The target is an Arf-GAP domain-containing protein from Euteleosteomorpha.

Target sequence: MASPERNKKILLEMVKQPSNDHCADCGAPEPDWASYKLGVFVCVNCSGTHRDLPAISRIKSIRLDFWDDSLVEFMKTRGNAAANAFYEKCVPLFYYRPQEKDCVVLKDQWIRAKYERREFTGESNSLQQGYSSGLYEGILWKKGKDNKQFLKRRFLLSETDFTLRYFTKEDVSWLKCRRHFS

Starting minibinder sequence: MERERREREFREAIRKLARRIREFLKKGVSPRDIVRLLAQILYLQEENGNFEPFEEVFDLFKEIKASLQ

Co-folded model of the target and the binder:
């Protein structure tokens, strides 16, 4: 069928253009995968994380998958430069952006922050609580005093008073004093 | 093997971010930004199931505090 062959050629030409010729997420050269929902070209490693996020990204191989005319036209209206102008508009200095040779753990964190949470778009909304809040809390597993098992610990990191605290299941007042680093 | 590989990759990520914190300290990046990068490390550990001991994050925080005085 002539349309599938033509569509593949169009995508292969598109991926050679500046910005598209490197993975939108980690900068790896010559990406072979594309998100037809986000409009980006990505490497095989980053494509794995996109597949874990089907509500926000849909992945096809440029070379191996079928591309209909509507998907190719969508990709023509997007591309890595346009997508990153939106999704990477306001990346904070502190936030580490992964590179090609970085492990999948760093790439996974980056892709989720960028597309799932939209932390870098500069959009103000009531749900934007990311790394800019100044107060960070959650649950961590910490190895116990006897080094035999991990125990859950609630942590609280404050950039306002520059403290990192964690709590055990015991009396909060007693444990609060034990872990303060001021 | 899959767990061992994932744990190795997690430790690699933590070490990478710790090195970046030390670079920021040398460059005079604001303490606020450095604490925010530490928060990124804590977030990674929470999401990836404690492959790294929590104690190493406390050691890094002590380094940061000593450098900022």
């Amino acid at each position: 069928m002539a349309s599938p062959e033509r569509n593949k050629k169009i995508l292969l030409e598109m991926v050679k253009q500046p910005s598209n010729d490197h993975c939108a997420d980690c900068g790896a050269p010559e990406p072979d995968w594309a998100s037809y929902k986000l409009g980006v070209f990505v490497c095989v490693n980053c494509s794995g994380t996109h597949r874990d996020l089907p509500a926000i990204s849909r992945i096809k191989s440029i070379r191996l998958d079928f591309w209909d005319d509507s998907l190719v036209e969508f990709m023509k209206t997007r591309g890595n430069a346009a997508a990153n102008a939106f999704y990477e508009k306001c990346v904070p200095l502190f936030y580490y952006r992964p590179q090609e040779k970085d492990c999948v753990v760093l790439k996974d964190q980056w892709i989720r922050a960028k597309y799932e949470r939209r932390e870098f778009t500069g959009e103000s909304n009531s749900l934007q609580q990311g790394y800019s809040s100044g107060l960070y809390e959650g649950i961590l597993w910490k190895k116990g005093k006897d080094n035999k098992q991990f125990l859950k610990r609630r942590f609280l990191l404050s950039e306002t008073d520059f403290t990192l605290r964690y709590f055990t299941k015991e009396d909060v007042s007693w444990l609060k004093c034990r872990r303060h680093f001021s | 093997m899959e767990r061992e590989r994932r744990e190795r990759e997690f430790r690699e990520a933590i070490r990478k971010l710790a090195r970046r914190i030390r670079e920021f300290l040398k460059k005079g990046v604001s303490p606020r930004d450095i604490v925010r990068l530490l928060a990124q490390i804590l977030y990674l550990q929470e999401e990836n199931g404690n492959f790294e001991p929590f104690e190493e994050v406390f050691d890094l925080f002590k380094e940061i505090k000593a450098s900022l005085q």

All structures and binding effects here are computed, and only experiments could confirm them.

Round 1. Does the binder variant L17A/R32Y/F61Y bind more tightly than the starting design, our first reference?

Prediction: No, far less tightly. In the reference, L17 in helix 1 rests against target Y96 and L106, R32 in helix 2 forms a salt bridge with target E159, and F61 in helix 3 sits in a largely hydrophobic target patch that includes L157, F162 and L164. The variant cannot be placed reliably on the target, and no single swap can be blamed. All are dropped.

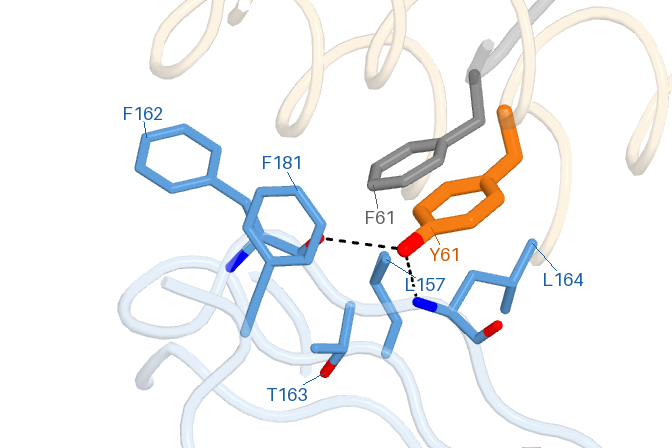
Binder F61Y, with the old side chain gray, the new one orange, and target L157, F162, T163, L164 and F181 blue. Dashes in these pictures mark polar contacts in a single prediction; the text goes by what most predictions agree on, which may be fewer bonds.

Round 2. True or false: L37T makes the design a weaker binder.

Prediction: False, it becomes a far stronger one. In helix 2, L37 leans on target F94, whereas the smaller, polar threonine hydrogen-bonds to that residue's backbone. Binder R20 also gains hydrogen bonds to the backbone of target L93 and F94, suggesting that a smaller side chain lets this target loop settle closer. L37T joins the reference.

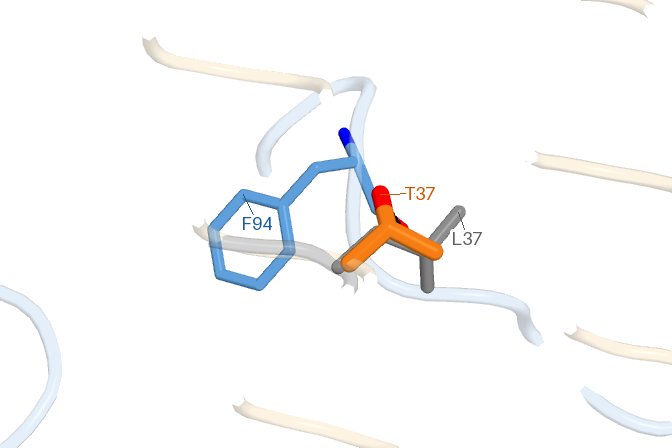
Binder L37T beside target F94.

Round 3. Which direction does binding move with I64E?

Prediction: Sharply downward. Neither side chain at this helix 3 position has a steady target contact in this comparison, although binder F61 loses touch with target T163. The contacts explain little; a negative charge may be costly so near the hydrophobic patch. The reference keeps I64.

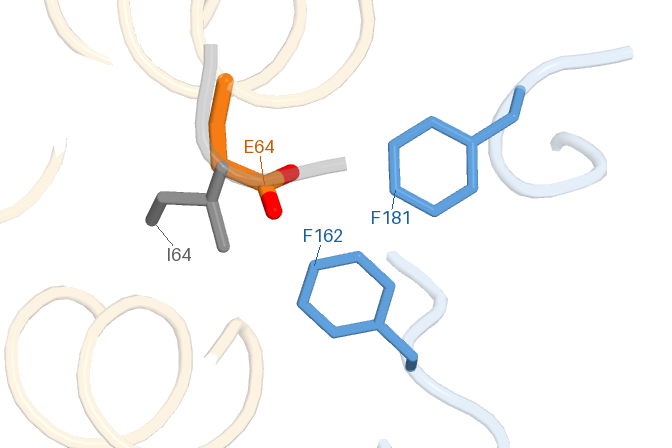
Binder I64E with target F162 and F181.

Round 4. Does E52W weaken or strengthen the binder's grip?

Prediction: It weakens it. E52, in a binder loop, only grazes target W141, and the large tryptophan finds no lasting partner. Elsewhere, hydrogen bonds disappear from binder K16 to target Y96 and from binder R20 to the target F94 backbone, though the link to the swap is unclear. E52 stays.

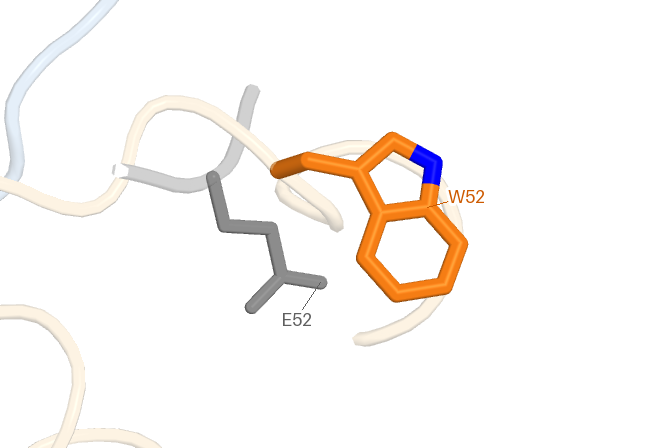
Binder E52W, with no target residue close enough to draw.

Round 5. Does Q40E hurt binding?

Prediction: Yes, badly. Q40 in helix 2 lies against target Y95 and hydrogen-bonds with target Q109. Glutamate keeps only the Y95 contact, while binder Y43 parts from target Y131 and Y136. Glutamate has nearly the shape of glutamine, but its side chain is charged and cannot donate a hydrogen bond, either of which could matter here. The swap is discarded.

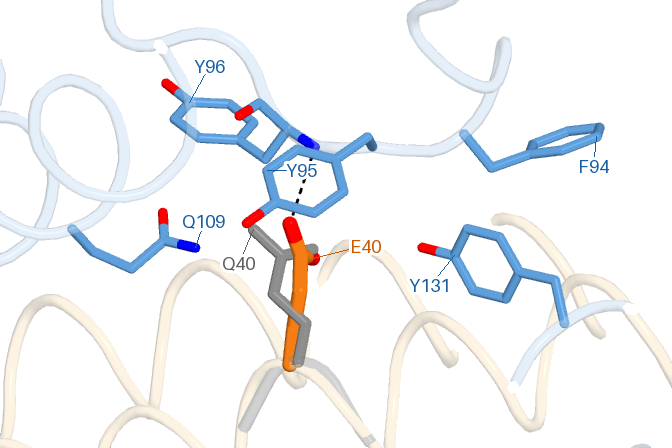
Binder Q40E among target F94, Y95, Y96, Q109 and Y131.

Round 6. Does the T37A variant bind more tightly than the reference?

Prediction: No, about as tightly. Alanine gives up the hydrogen bond to the target F94 backbone and hardly reaches that residue. Since this costs so little, the gain in round 2 probably owes more to removing leucine's bulk than to adding threonine's hydroxyl. The reference retains T37.

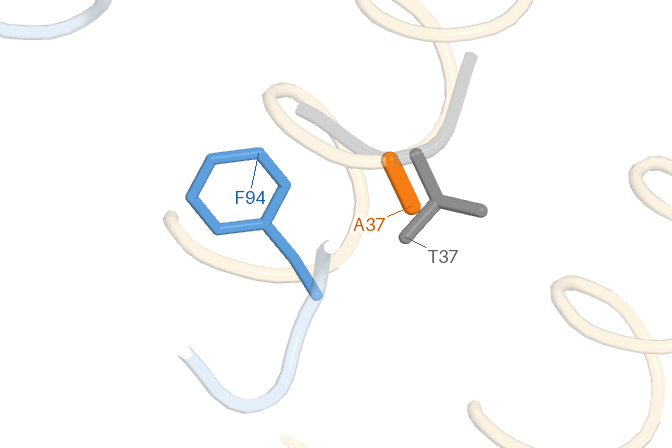
Binder T37A beside target F94.

Round 7. True or false: L44V weakens binding to the target.

Prediction: True, binding becomes weaker. Both side chains touch target Q109 from helix 2. Binder T37 loses its hydrogen bond to target F94, but round 6 suggests that bond is dispensable, so the contacts leave the cause open. Valine's shorter reach or lower preference for helices may contribute. L44 stays.

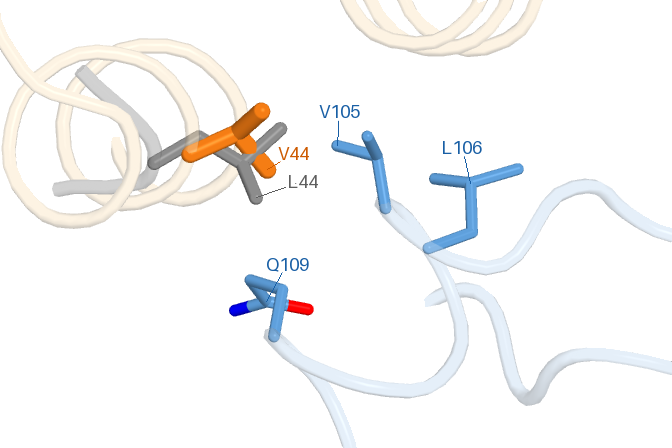
Binder L44V with target V105, L106 and Q109.

Round 8. Which way does binding move with V29I/E46K/L68Q?

Prediction: Downward. Loop residue V29 brushes target L93, and E46 in helix 2 lightly meets target E137, G138, I139 and F155; neither replacement holds a steady contact. In helix 3, Q68 still touches target F162, though a polar amide is generally a poorer partner than leucine for that ring. The effects cannot be separated, and none of the swaps is kept.

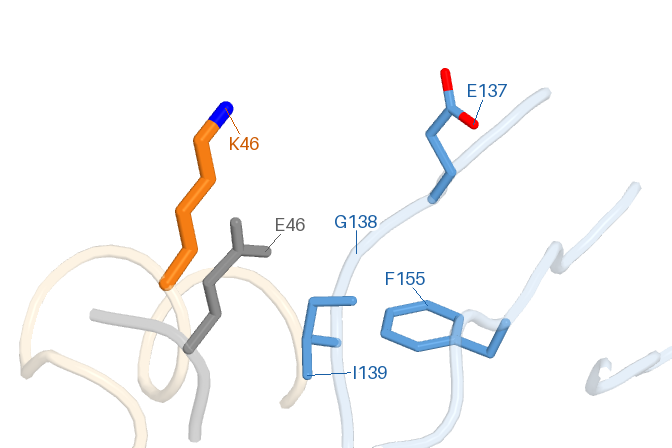
Binder E46K near target E137, G138, I139 and F155.

Round 9. Does A39L loosen or tighten the binder's hold?

Prediction: It loosens it. A39 in helix 2 sits against target Y136, and leucine also reaches target L157. However, binder L38 loses its own contact with L157, and binder Y43 loses target Y131. The larger side chain seems to crowd out its neighbours, so an added contact need not be a gain. A39 remains.

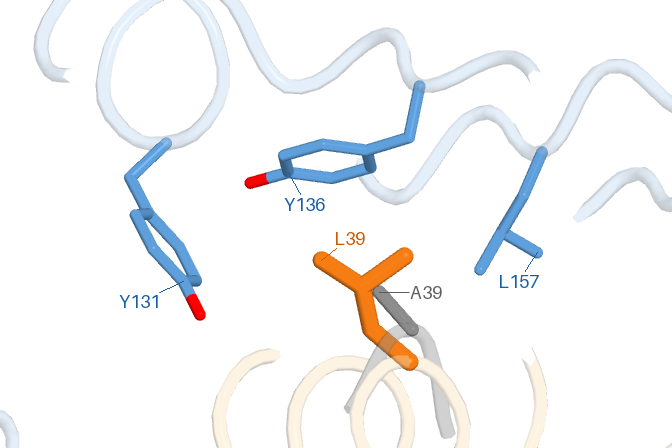
Binder A39L with target Y131, Y136 and L157.

Round 10. Does L42M/E46L/F61D hurt binding?

Prediction: Yes, severely. In the reference, L42 in helix 2 nestles against target L140, F155 and L157, E46 skims the nearby target strands, and F61 covers the hydrophobic patch. No dependable bound arrangement emerges for the variant. Putting charged aspartate in place of that aromatic ring is a plausible cause, but it is not tested alone. The reference is unchanged.

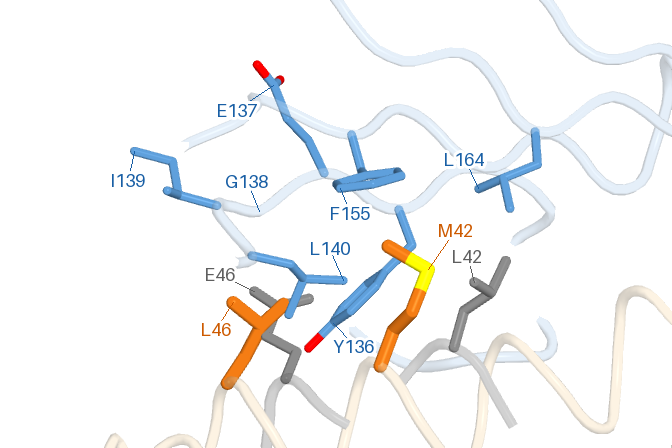
Binder L42M/E46L with target residues including Y136, I139, L140, F155 and L164.

Round 11. Does the R20A variant bind more tightly than the reference?

Prediction: No, roughly as tightly. From helix 1, R20 hydrogen-bonds to the backbone of target L93 and F94 and lies along target Y96. Alanine keeps only a faint touch on Y96. New contacts, including binder V29 with target F94 and binder Q40 with target Y96, may compensate. R20 is retained.

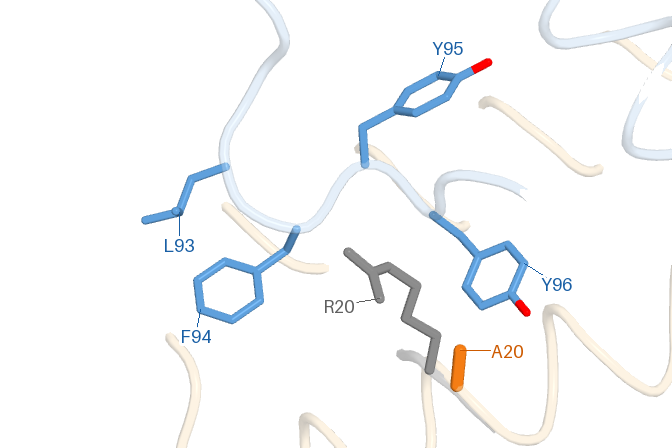
Binder R20A beside target L93, F94, Y95 and Y96.

Round 12. True or false: K16I makes the design a weaker binder.

Prediction: False, it becomes stronger. K16 in helix 1 touches target Y96 and L106, hydrogen-bonds to Y96 and forms a salt bridge with target D102. Isoleucine gives up the polar bonds but still meets Y96 and L106, and binder Y43 picks up target Q128. This spot may suit a hydrophobic side chain, which avoids the cost of stripping water from a charge. K16I joins L37T in the reference.

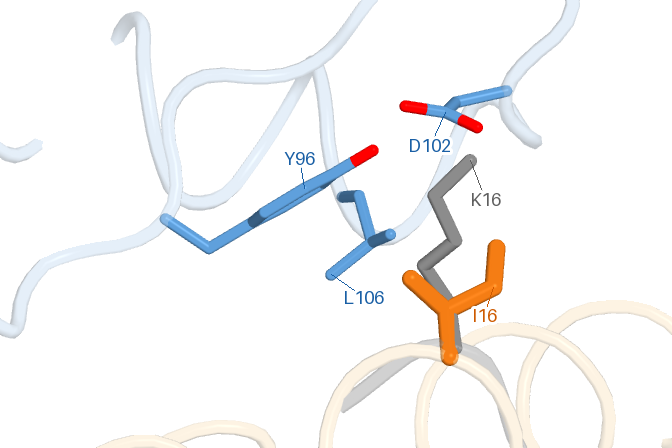
Binder K16I with target Y96, D102 and L106.

Round 13. Which direction does binding move with Q40E in this new reference?

Prediction: Steeply downward again. This time glutamate hydrogen-bonds to target Q109 and Y131, but lacks glutamine's bond to the target Y96 backbone and the backbone hydrogen bond with Q109. Losing touch with Q109 therefore cannot explain both rounds. More likely, the site needs a hydrogen-bond donor or tolerates negative charge poorly. Q40 stays.

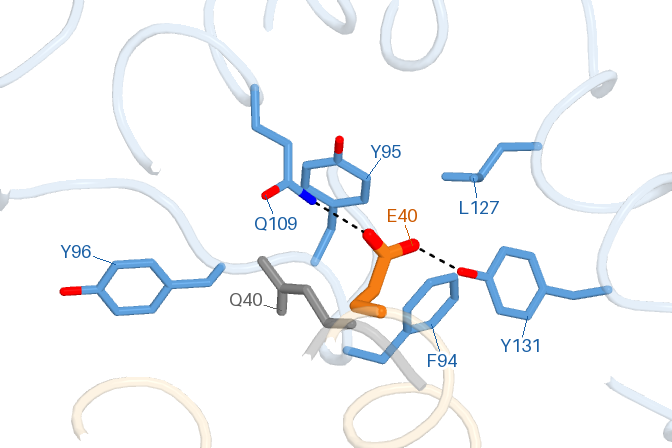
Binder Q40E among target F94, Y95, Y96, Q109, L127 and Y131.

Round 14. Does P31R/P53L/K62E weaken or strengthen the binder's grip?

Prediction: It strengthens it. In helix 2, R31 reaches target F162, where proline had no steady partner. Loop residue P53 only grazes target W141, whereas L53 rests on target L140 and forms a backbone-to-backbone hydrogen bond with W141. Unlike proline, leucine has a backbone NH, which may help the loop pair with this target strand. Binder Q45 also gains a bond to the W141 backbone, while position 62 in helix 3 has no stable contact before or after. No swap can take the credit alone, and all enter the reference.

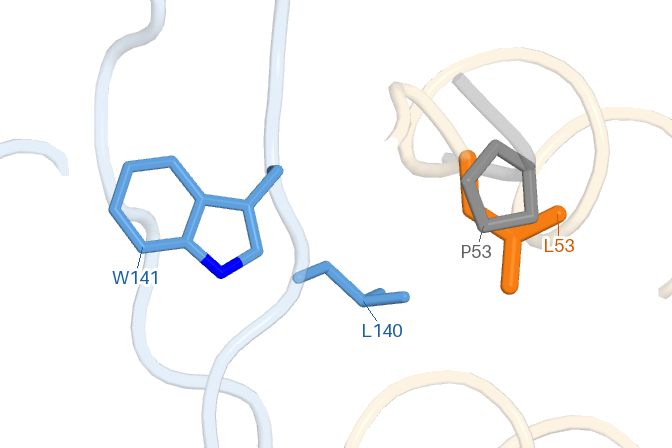
Binder P53L beside target L140 and W141.

Round 15. Does F54Y hurt binding?

Prediction: No, binding is essentially unchanged. In helix 3, either ring lies against target L140, K142, R153 and Y166, and the backbone hydrogen bond with target W141 persists. The added hydroxyl appears to be tolerated without finding a partner. The reference keeps F54.

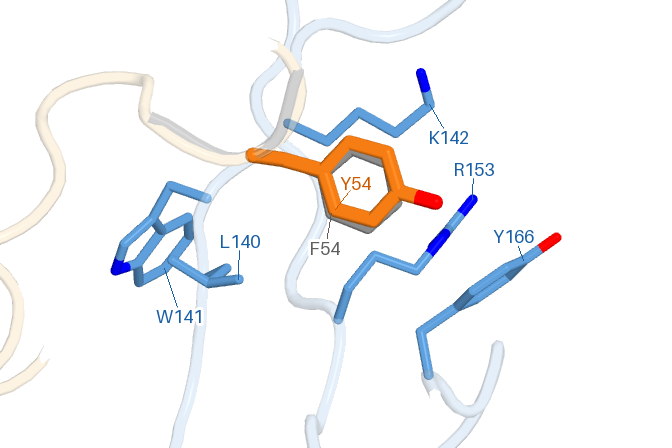
Binder F54Y with target L140, W141, K142, R153 and Y166.

The best design overall comes from round 14. It carries K16I/P31R/L37T/P53L/K62E and is predicted to bind far better than the start, with a confidently modelled interface.

Final sequence: MERERREREFREAIRILARRIREFLKKGVSRRDIVRTLAQILYLQEENGNFELFEEVFDLFEEIKASLQ

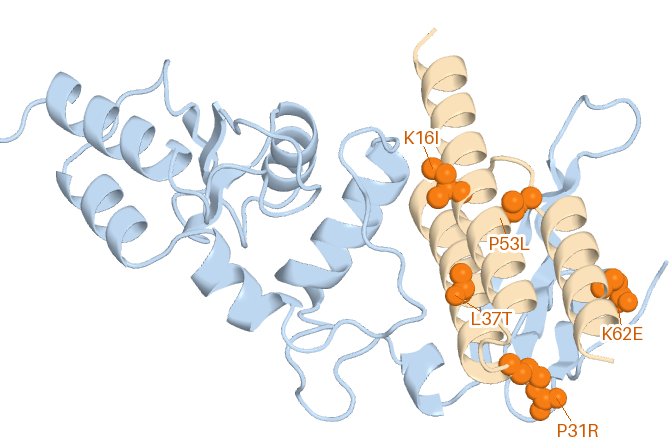
The final complex, with the target pale blue, the binder pale orange and the side chains that differ from the start as orange spheres.

Along the target surface formed by F94, Y96, L106 and Q109, the predictions favor a binder with hydrophobic isoleucine at 16, a small residue such as threonine or alanine at 37, neutral glutamine at 40, and leucine over valine at 44. Beside target Y136, they favor keeping binder position 39 small. The side-chain hydrogen bonds from binder positions 20 and 37 each appear optional.

Across target L140, F155, L157, F162 and L164, the modelled interface rests on hydrophobic binder residues, including V35, L42, F58 and F61, with either phenylalanine or tyrosine at 54. Binder R31, L53 and E62 are favored as a set, with the loop backbone paired to target W141.

The predictions argue against glutamate at binder position 40 or 64, leucine's bulk at 37 or 39, and tryptophan at 52. Replacing binder F61 also looks risky, although that evidence comes only from combined swaps.